The surface covered by the binder comprises a short strand of the target, the loop that follows it, and parts of a neighbouring helix and nearby strands. The target is a TusA family sulfurtransferase from Actinomycetota, and the binder is a nanobody, numbered sequentially along its chain rather than by an antibody scheme. All structures and effects described here come from computational prediction, not from measurement.

Target sequence: MCARSQRGDDAVPESQPAADQVLDCTGLQCPLPVIKTAQAIKTLSTGQVLELLATDPGVDPDMRAWTGRTGNDLVDIRKDGDVFHVLIRRVK

Starting nanobody sequence: QVQLQESGGGLVQAGGSLKLSCTASGLVDSLNIMGWFRQIARKKREFVASIRVATGRTNYLDSVKGRFIISRDDAKNTLYLQMNSLKPEDTAVYYCAAKDDLFISTDASRYAYWGQGTQVTVSS

Modelled complex:
Amino acid sequence: MCARSQRGDDAVPESQPAADQVLDCTGLQCPLPVIKTAQAIKTLSTGQVLELLATDPGVDPDMRAWTGRTGNDLVDIRKDGDVFHVLIRRVK
Amino acid sequence: QVQLQESGGGLVQAGGSLKLSCTASGLVDSLNIMGWFRQIARKKREFVASIRVATGRTNYLDSVKGRFIISRDDAKNTLYLQMNSLKPEDTAVYYCAAKDDLFISTDASRYAYWGQGTQVTVSS
Repeated sequence: MCARSQRGDDAVPESQPAADQVLDCTGLQCPLPVIKTAQAIKTLSTGQVLELLATDPGVDPDMRAWTGRTGNDLVDIRKDGDVFHVLIRRVK
Repeated sequence: QVQLQESGGGLVQAGGSLKLSCTASGLVDSLNIMGWFRQIARKKREFVASIRVATGRTNYLDSVKGRFIISRDDAKNTLYLQMNSLKPEDTAVYYCAAKDDLFISTDASRYAYWGQGTQVTVSS
């Protein structure tokens, strides 16, 4: 029924992973957010979470495709105002 | 490559205001994020505020939110920190810092360029 892993994560202990690094790609247009993400993820350890901030709406389908292709875990995509917040866990 | 120079520190009574400035020179086009840190003696540098150069997006230490305002004049390559409602616990050496990557971080070790610091003393 409820599909949110972050159910109650702001009211009780966090159920969504906190980002280990935050990459600010707001204002950048496709394909730059994906390119910058691919570069940034290499600086994380396996299991760590990157939060990507972006404003280009193309980031949503691009990040779904990129994580599917690379095998990294797409934890969440949400939009706050004009800013997409994409959480990616490095798997390999 | 990049040089940062702070000014505007001084002595002020609690409740008062100060405005810090930081002028950047050199290869400033490479900078993506600029910020302010502060250091109380023998402690690690504490993040205060940052700004994304290209977009103006800001980030603040919770204890200064609403009292401090970071801003930037692009034409002068100058970063500002307007400090209002100052408290004795704000007493510190304030440092301007900058970096050329896009990671948002409150960790001083992530910043590549630093000024010399300017003393802010808030008397009760």

Initially, the nanobody's CDR3 runs along the target strand, with Leu102 and Ile104 forming backbone hydrogen bonds to target Asp24 and Val22, respectively. The binder's Leu102 and Phe103 lie against target Leu23 and the helix, while its Arg110 hydrogen-bonds to target Gln21. From CDR2, Arg52 engages target Asp24 and Thr26. Each variant carries mutations in the binder and is compared with the template, the best design up to that point.

Ile104Val, when placed in the template, favorably shifts predicted binding. The smaller CDR3 residue keeps the backbone hydrogen bond and side-chain contact with target Val22 but no longer reaches target Asp24. In CDR2, Thr55 gains a hydrogen bond to target Thr26, and Arg57 comes to rest against target Leu53. Valine suits an extended backbone, and its smaller bulk may let the neighbouring loop settle closer. This variant becomes the template.

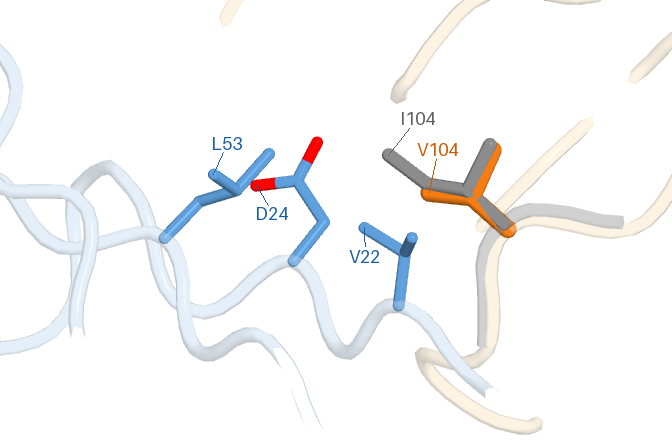
Ile104Val near target Val22, Asp24 and Leu53, with the old side chain in gray, the new one in orange and target residues in blue. Throughout, dashed lines are the polar contacts of just the one model drawn; the discussion ignores those that don't recur across predictions.

The model suggests that Arg52Phe with Val104Leu leaves affinity far lower than before. In the template, Arg52 forms a salt bridge with target Asp24 and hydrogen bonds to the backbone of target Asp24 and Thr26, while Val104 lies against target Val22. The variant cannot be placed reliably. Phenylalanine can make none of arginine's polar bonds, a plausible cause, although leucine may also contribute.

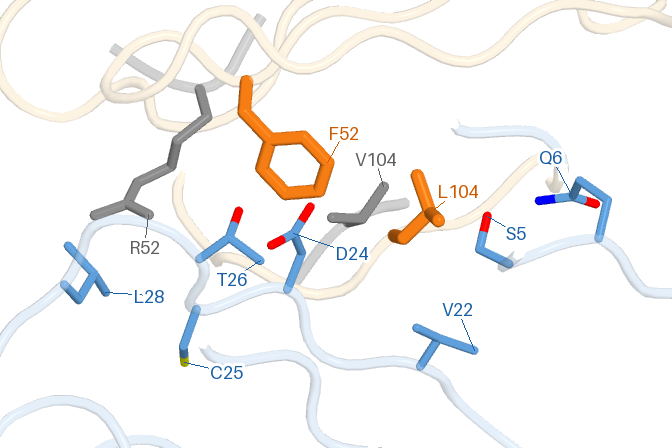
Arg52Phe and Val104Leu with target Val22, Asp24, Cys25 and Thr26.

Introduced together, Arg57Trp and Arg110Leu are a large setback for predicted binding. Arg57 in CDR2 rests against target Leu53, and Arg110 in CDR3 only grazes target Gln21; once they are replaced, no dependable complex emerges. These modest contacts do not explain so large a loss, though removing positive charge near an acidic target residue may play a part.

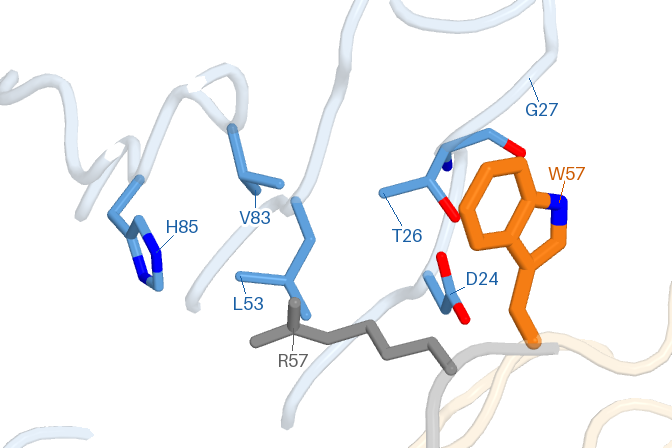
Arg57Trp with target Asp24, Thr26, Leu53 and Val83.

Thr55Ile, placed in CDR2 of the template, unfavorably shifts modelled binding. Isoleucine still touches target Thr26 but lacks the hydroxyl that hydrogen-bonded to it, and the binder's Arg57 loses its contact with target Leu53. In this background, the added hydrophobic surface apparently fails to make up for those losses, and the template is unchanged.

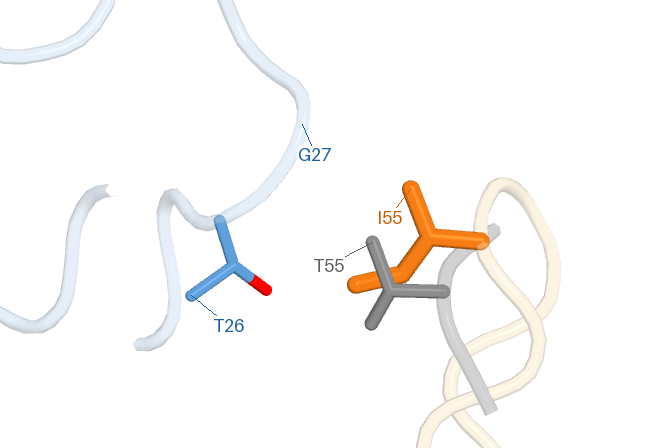
Thr55Ile beside target Thr26 and Gly27.

With Arg52Tyr, the model puts affinity far lower than before and finds no trustworthy arrangement of the two proteins. Tyrosine can donate a hydrogen bond, but its rigid, neutral ring cannot reproduce arginine's salt bridge to target Asp24 and is unlikely to reach the same backbone groups. As the only mutation present, it shows that the prediction depends heavily on position 52.

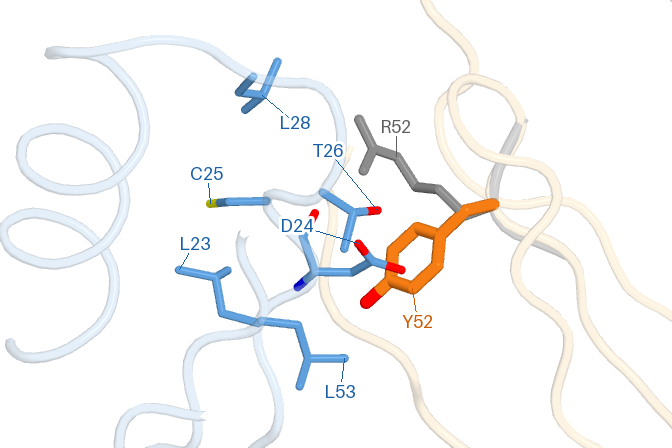
Arg52Tyr, laid onto the earlier design's pose, with target Asp24, Cys25 and Thr26.

Introduced into CDR1, Val28Ile and Ile33Phe are an improvement for computed binding. Position 28 makes no lasting target contact with either residue, whereas Phe33 reaches target Asp24, which isoleucine did not. The binder's Arg57 also leaves target Leu53 to form a salt bridge with that aspartate and touch target Thr26. Fuller enclosure of the aspartate may underlie the gain, but neither mutation is tested alone. Both are carried forward.

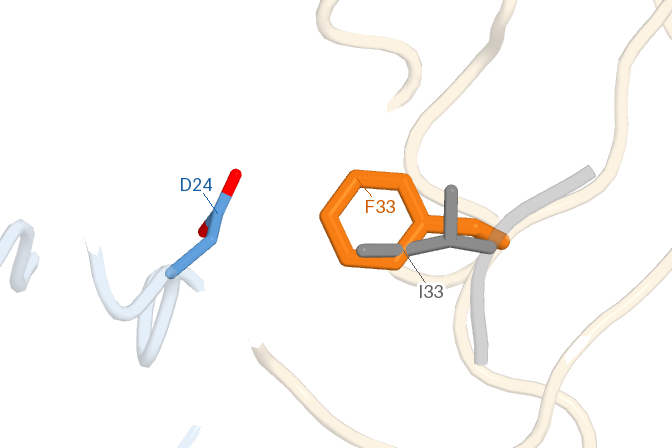
Ile33Phe beside target Asp24.

Arg52Asn and Arg57Tyr together shift predicted binding very unfavorably. Both arginines form salt bridges with target Asp24 in the template, and both also contact target Thr26. Without them, the model settles on no credible binding mode. The replacements are polar but uncharged, so the likely problem is that the carboxylate is left without a positive partner.

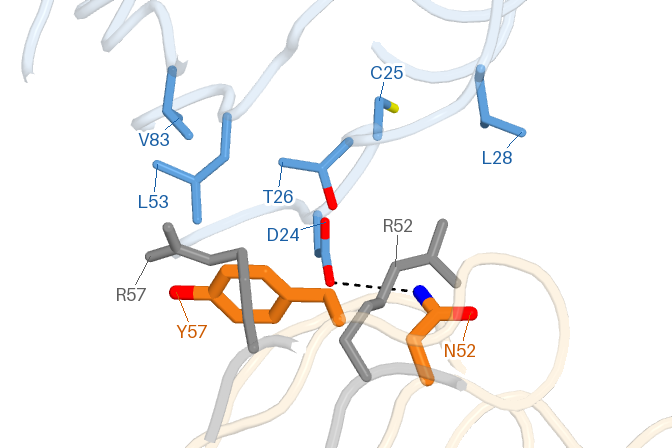
Arg52Asn and Arg57Tyr with target Asp24, Thr26 and Leu53.

The model suggests that Thr55Ile combined with Tyr111Trp leaves affinity higher than before. Ile55 again stays against target Thr26 without the hydrogen bond, and the binder's Arg57 loses its own contact with that threonine. Position 111 in CDR3 has no steady target contact before or after, so the contacts do not account for the gain. Since Thr55Ile alone was unfavorable earlier, the difference may come from Trp111 supporting the loop or from the altered CDR1 background. Both mutations enter the template.

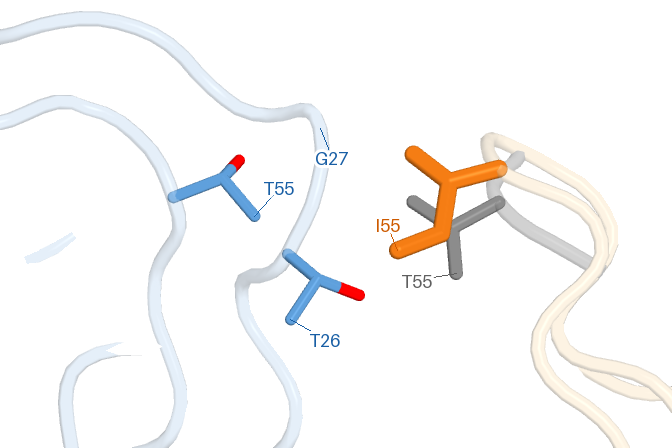
Thr55Ile in the binder, with the target's Thr26, Gly27 and Thr55.

In CDR3, Leu102Ser with Phe103Tyr is a major setback for expected binding. Ser102 preserves the backbone hydrogen bond to target Asp24 and still touches target Leu23, but gives up leucine's packing against target Asp24 and Lys36. Tyr103 meets target Gln21, Leu23 and Ala40, just as phenylalanine did. The contacts therefore point to lost nonpolar bulk at 102, although a cost from the tyrosine hydroxyl cannot be excluded.

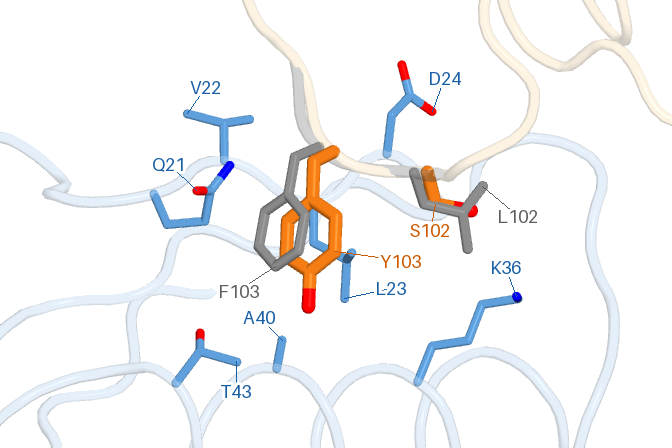
Leu102Ser and Phe103Tyr with target Gln21, Leu23, Asp24, Lys36 and Ala40.

Arg52Trp and Leu102Tyr, when placed in the template, shift modelled binding sharply for the worse. No reliable complex is obtained, so the new contacts are unknown. Tryptophan removes the charge paired with target Asp24, while tyrosine puts a larger ring where leucine fits between target Leu23 and Lys36. Either change could be disruptive.

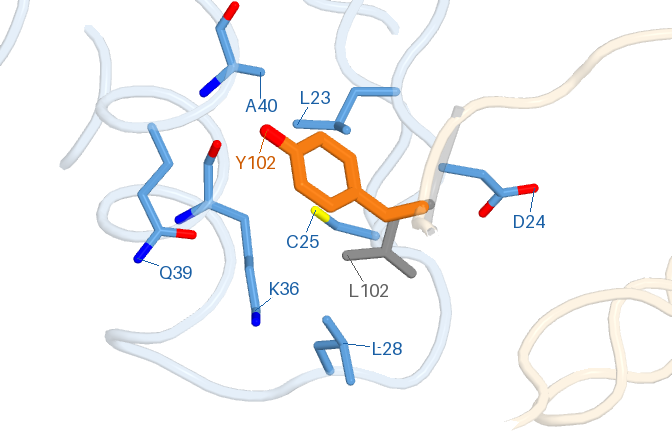
Leu102Tyr, laid onto the earlier design's pose, with target Leu23, Asp24, Leu28 and Lys36.

According to the model, Asp107Ser leaves affinity about where it was. Neither side chain at this CDR3 position makes a persistent contact with the target, which probably explains why removing the negative charge matters so little. The template keeps Asp107.

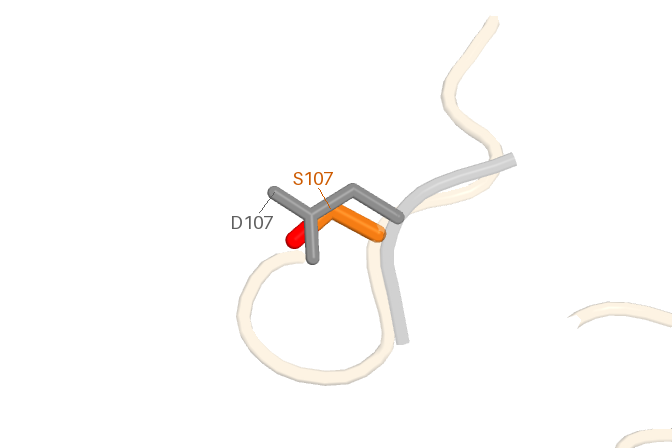
Asp107Ser, with no target residue close enough to be drawn.

Introduced into this binder, Ile55Thr and Leu102Trp are a severe setback for predicted binding. The restored threonine only brushes target Thr26 and Gly27, without recovering its earlier hydrogen bond. Trp102 keeps the backbone bond to target Asp24 and the contact with target Lys36, but trades packing against target Leu23 and Asp24 for target Leu28. The indole may be too large for the space leucine fills, though the looser contact at 55 could share responsibility.

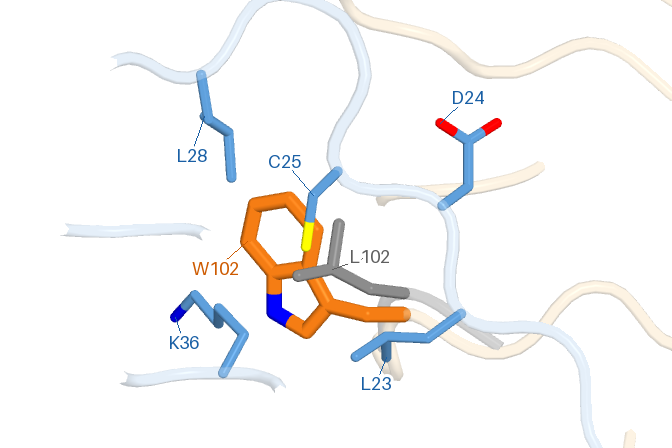
Leu102Trp with target Leu23, Asp24, Leu28 and Lys36.

Phe33Leu with Arg52Lys shifts computed binding strongly in the unfavorable direction. Both original residues bear on target Asp24, and the variant has no convincing placement. Lysine retains the charge but lacks the flat guanidinium group that lets arginine bond to target Asp24 and Thr26 at once. Charge alone may thus be insufficient, but the simultaneous loss of the ring at 33 leaves this uncertain.

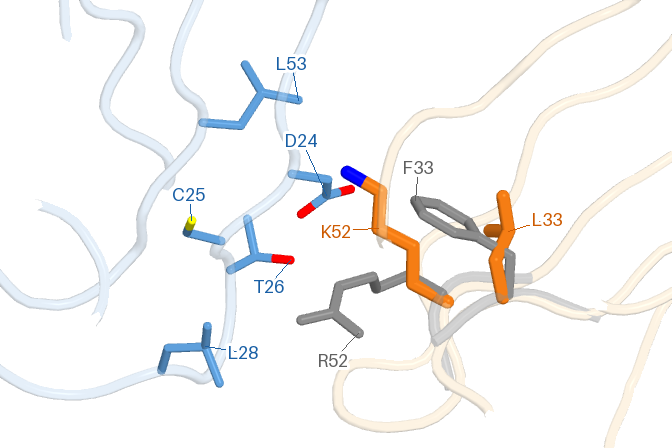
Phe33Leu and Arg52Lys, laid onto the earlier design's pose, with target Asp24, Cys25 and Thr26.

The model suggests that Ala54His and Arg57Leu, both in CDR2, leave affinity lower than before. His54 loses alanine's faint contact with target Thr26. Leu57 makes only glancing contacts with target Asp24, Thr26 and Leu53, and cannot form the salt bridge to the aspartate. That lost ion pair is the likelier cause, and the complex seems to tolerate it better than replacement of Arg52.

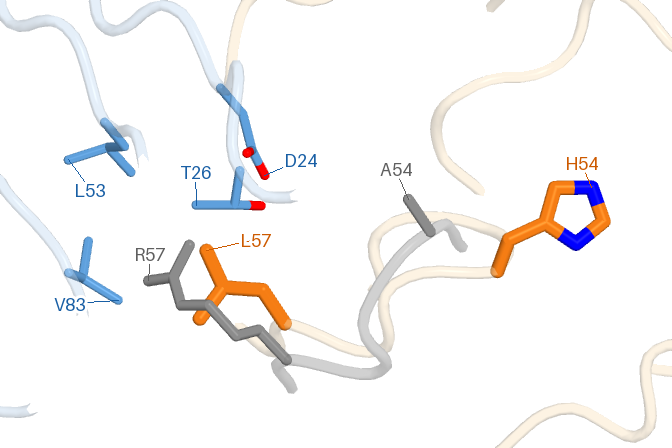
Ala54His and Arg57Leu with target Asp24, Thr26, Leu53 and Val83.

Val104Ile together with Arg110Lys is a setback for expected binding. Ile104 maintains the backbone bond and packing with target Val22 and again reaches target Asp24, while Lys110 loses arginine's marginal contact with target Gln21. The binder's Arg57 regains target Thr26, so added contacts need not mean a better prediction. The result agrees with the earlier preference for valine, although lysine's share is unresolved.

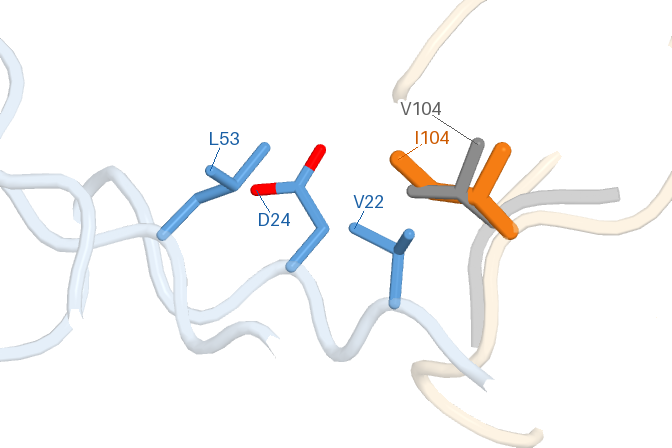
Val104Ile with target Val22, Asp24 and Leu53.

Arg52Phe, placed alone in the template, shifts predicted binding very unfavorably. The ring can supply neither the salt bridge to target Asp24 nor the hydrogen bonds to the backbone and side chain of target Thr26, and no reliable complex results. This mutation is sufficient for a large loss without the Val104Leu that accompanied it before.

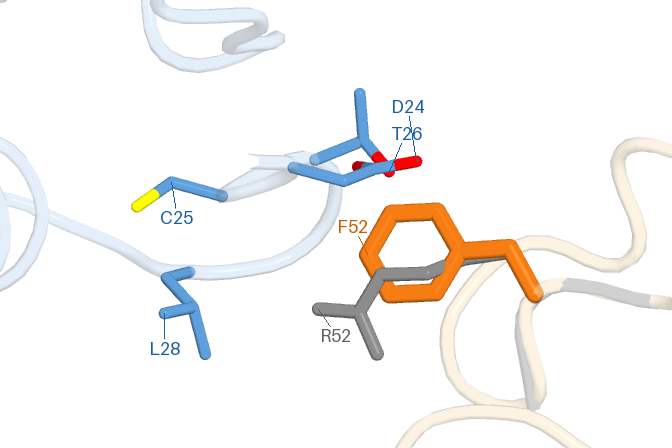
Arg52Phe, laid onto the earlier design's pose, with target Asp24, Cys25, Thr26 and Leu28.

The best design overall carries Val28Ile, Ile33Phe, Thr55Ile, Ile104Val and Tyr111Trp. It is predicted to bind far better than the starting nanobody, and its interface is modelled with confidence.

Final nanobody sequence: QVQLQESGGGLVQAGGSLKLSCTASGLIDSLNFMGWFRQIARKKREFVASIRVAIGRTNYLDSVKGRFIISRDDAKNTLYLQMNSLKPEDTAVYYCAAKDDLFVSTDASRWAYWGQGTQVTVSS

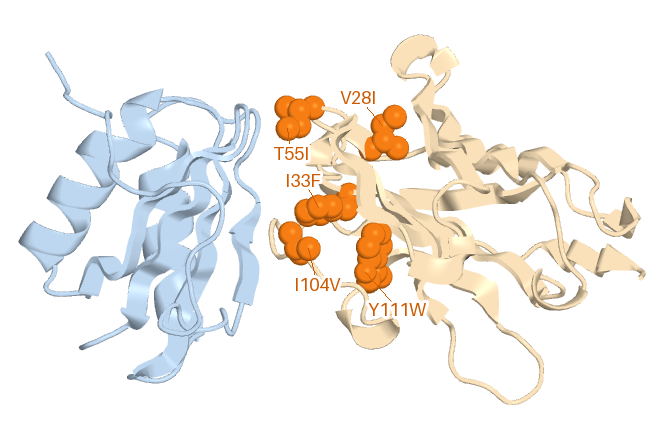
The whole final complex, with the target in pale blue, the binder in pale orange and side chains that differ from the start as orange spheres.

The predictions favor a binder organised around target Asp24. Arginine at binder position 52 is the clearest requirement, pairing with that carboxylate while hydrogen-bonding to target Thr26. Arg57 adds a supporting salt bridge, and Phe33 lies against the same aspartate. Along the target strand, they favor backbone pairing from CDR3 with well-fitted hydrophobic side chains: leucine at 102 against target Leu23 and Lys36, phenylalanine at 103 against target Gln21, Leu23 and Ala40, and compact valine at 104 against target Val22. The preference at 55 depends on context, and Ile28 and Trp111 are retained without evidence of their separate value. The predictions argue most strongly against replacing Arg52 and, on the evidence of paired mutations only, against removing the charge at 57 or putting a small polar or bulky aromatic residue at 102.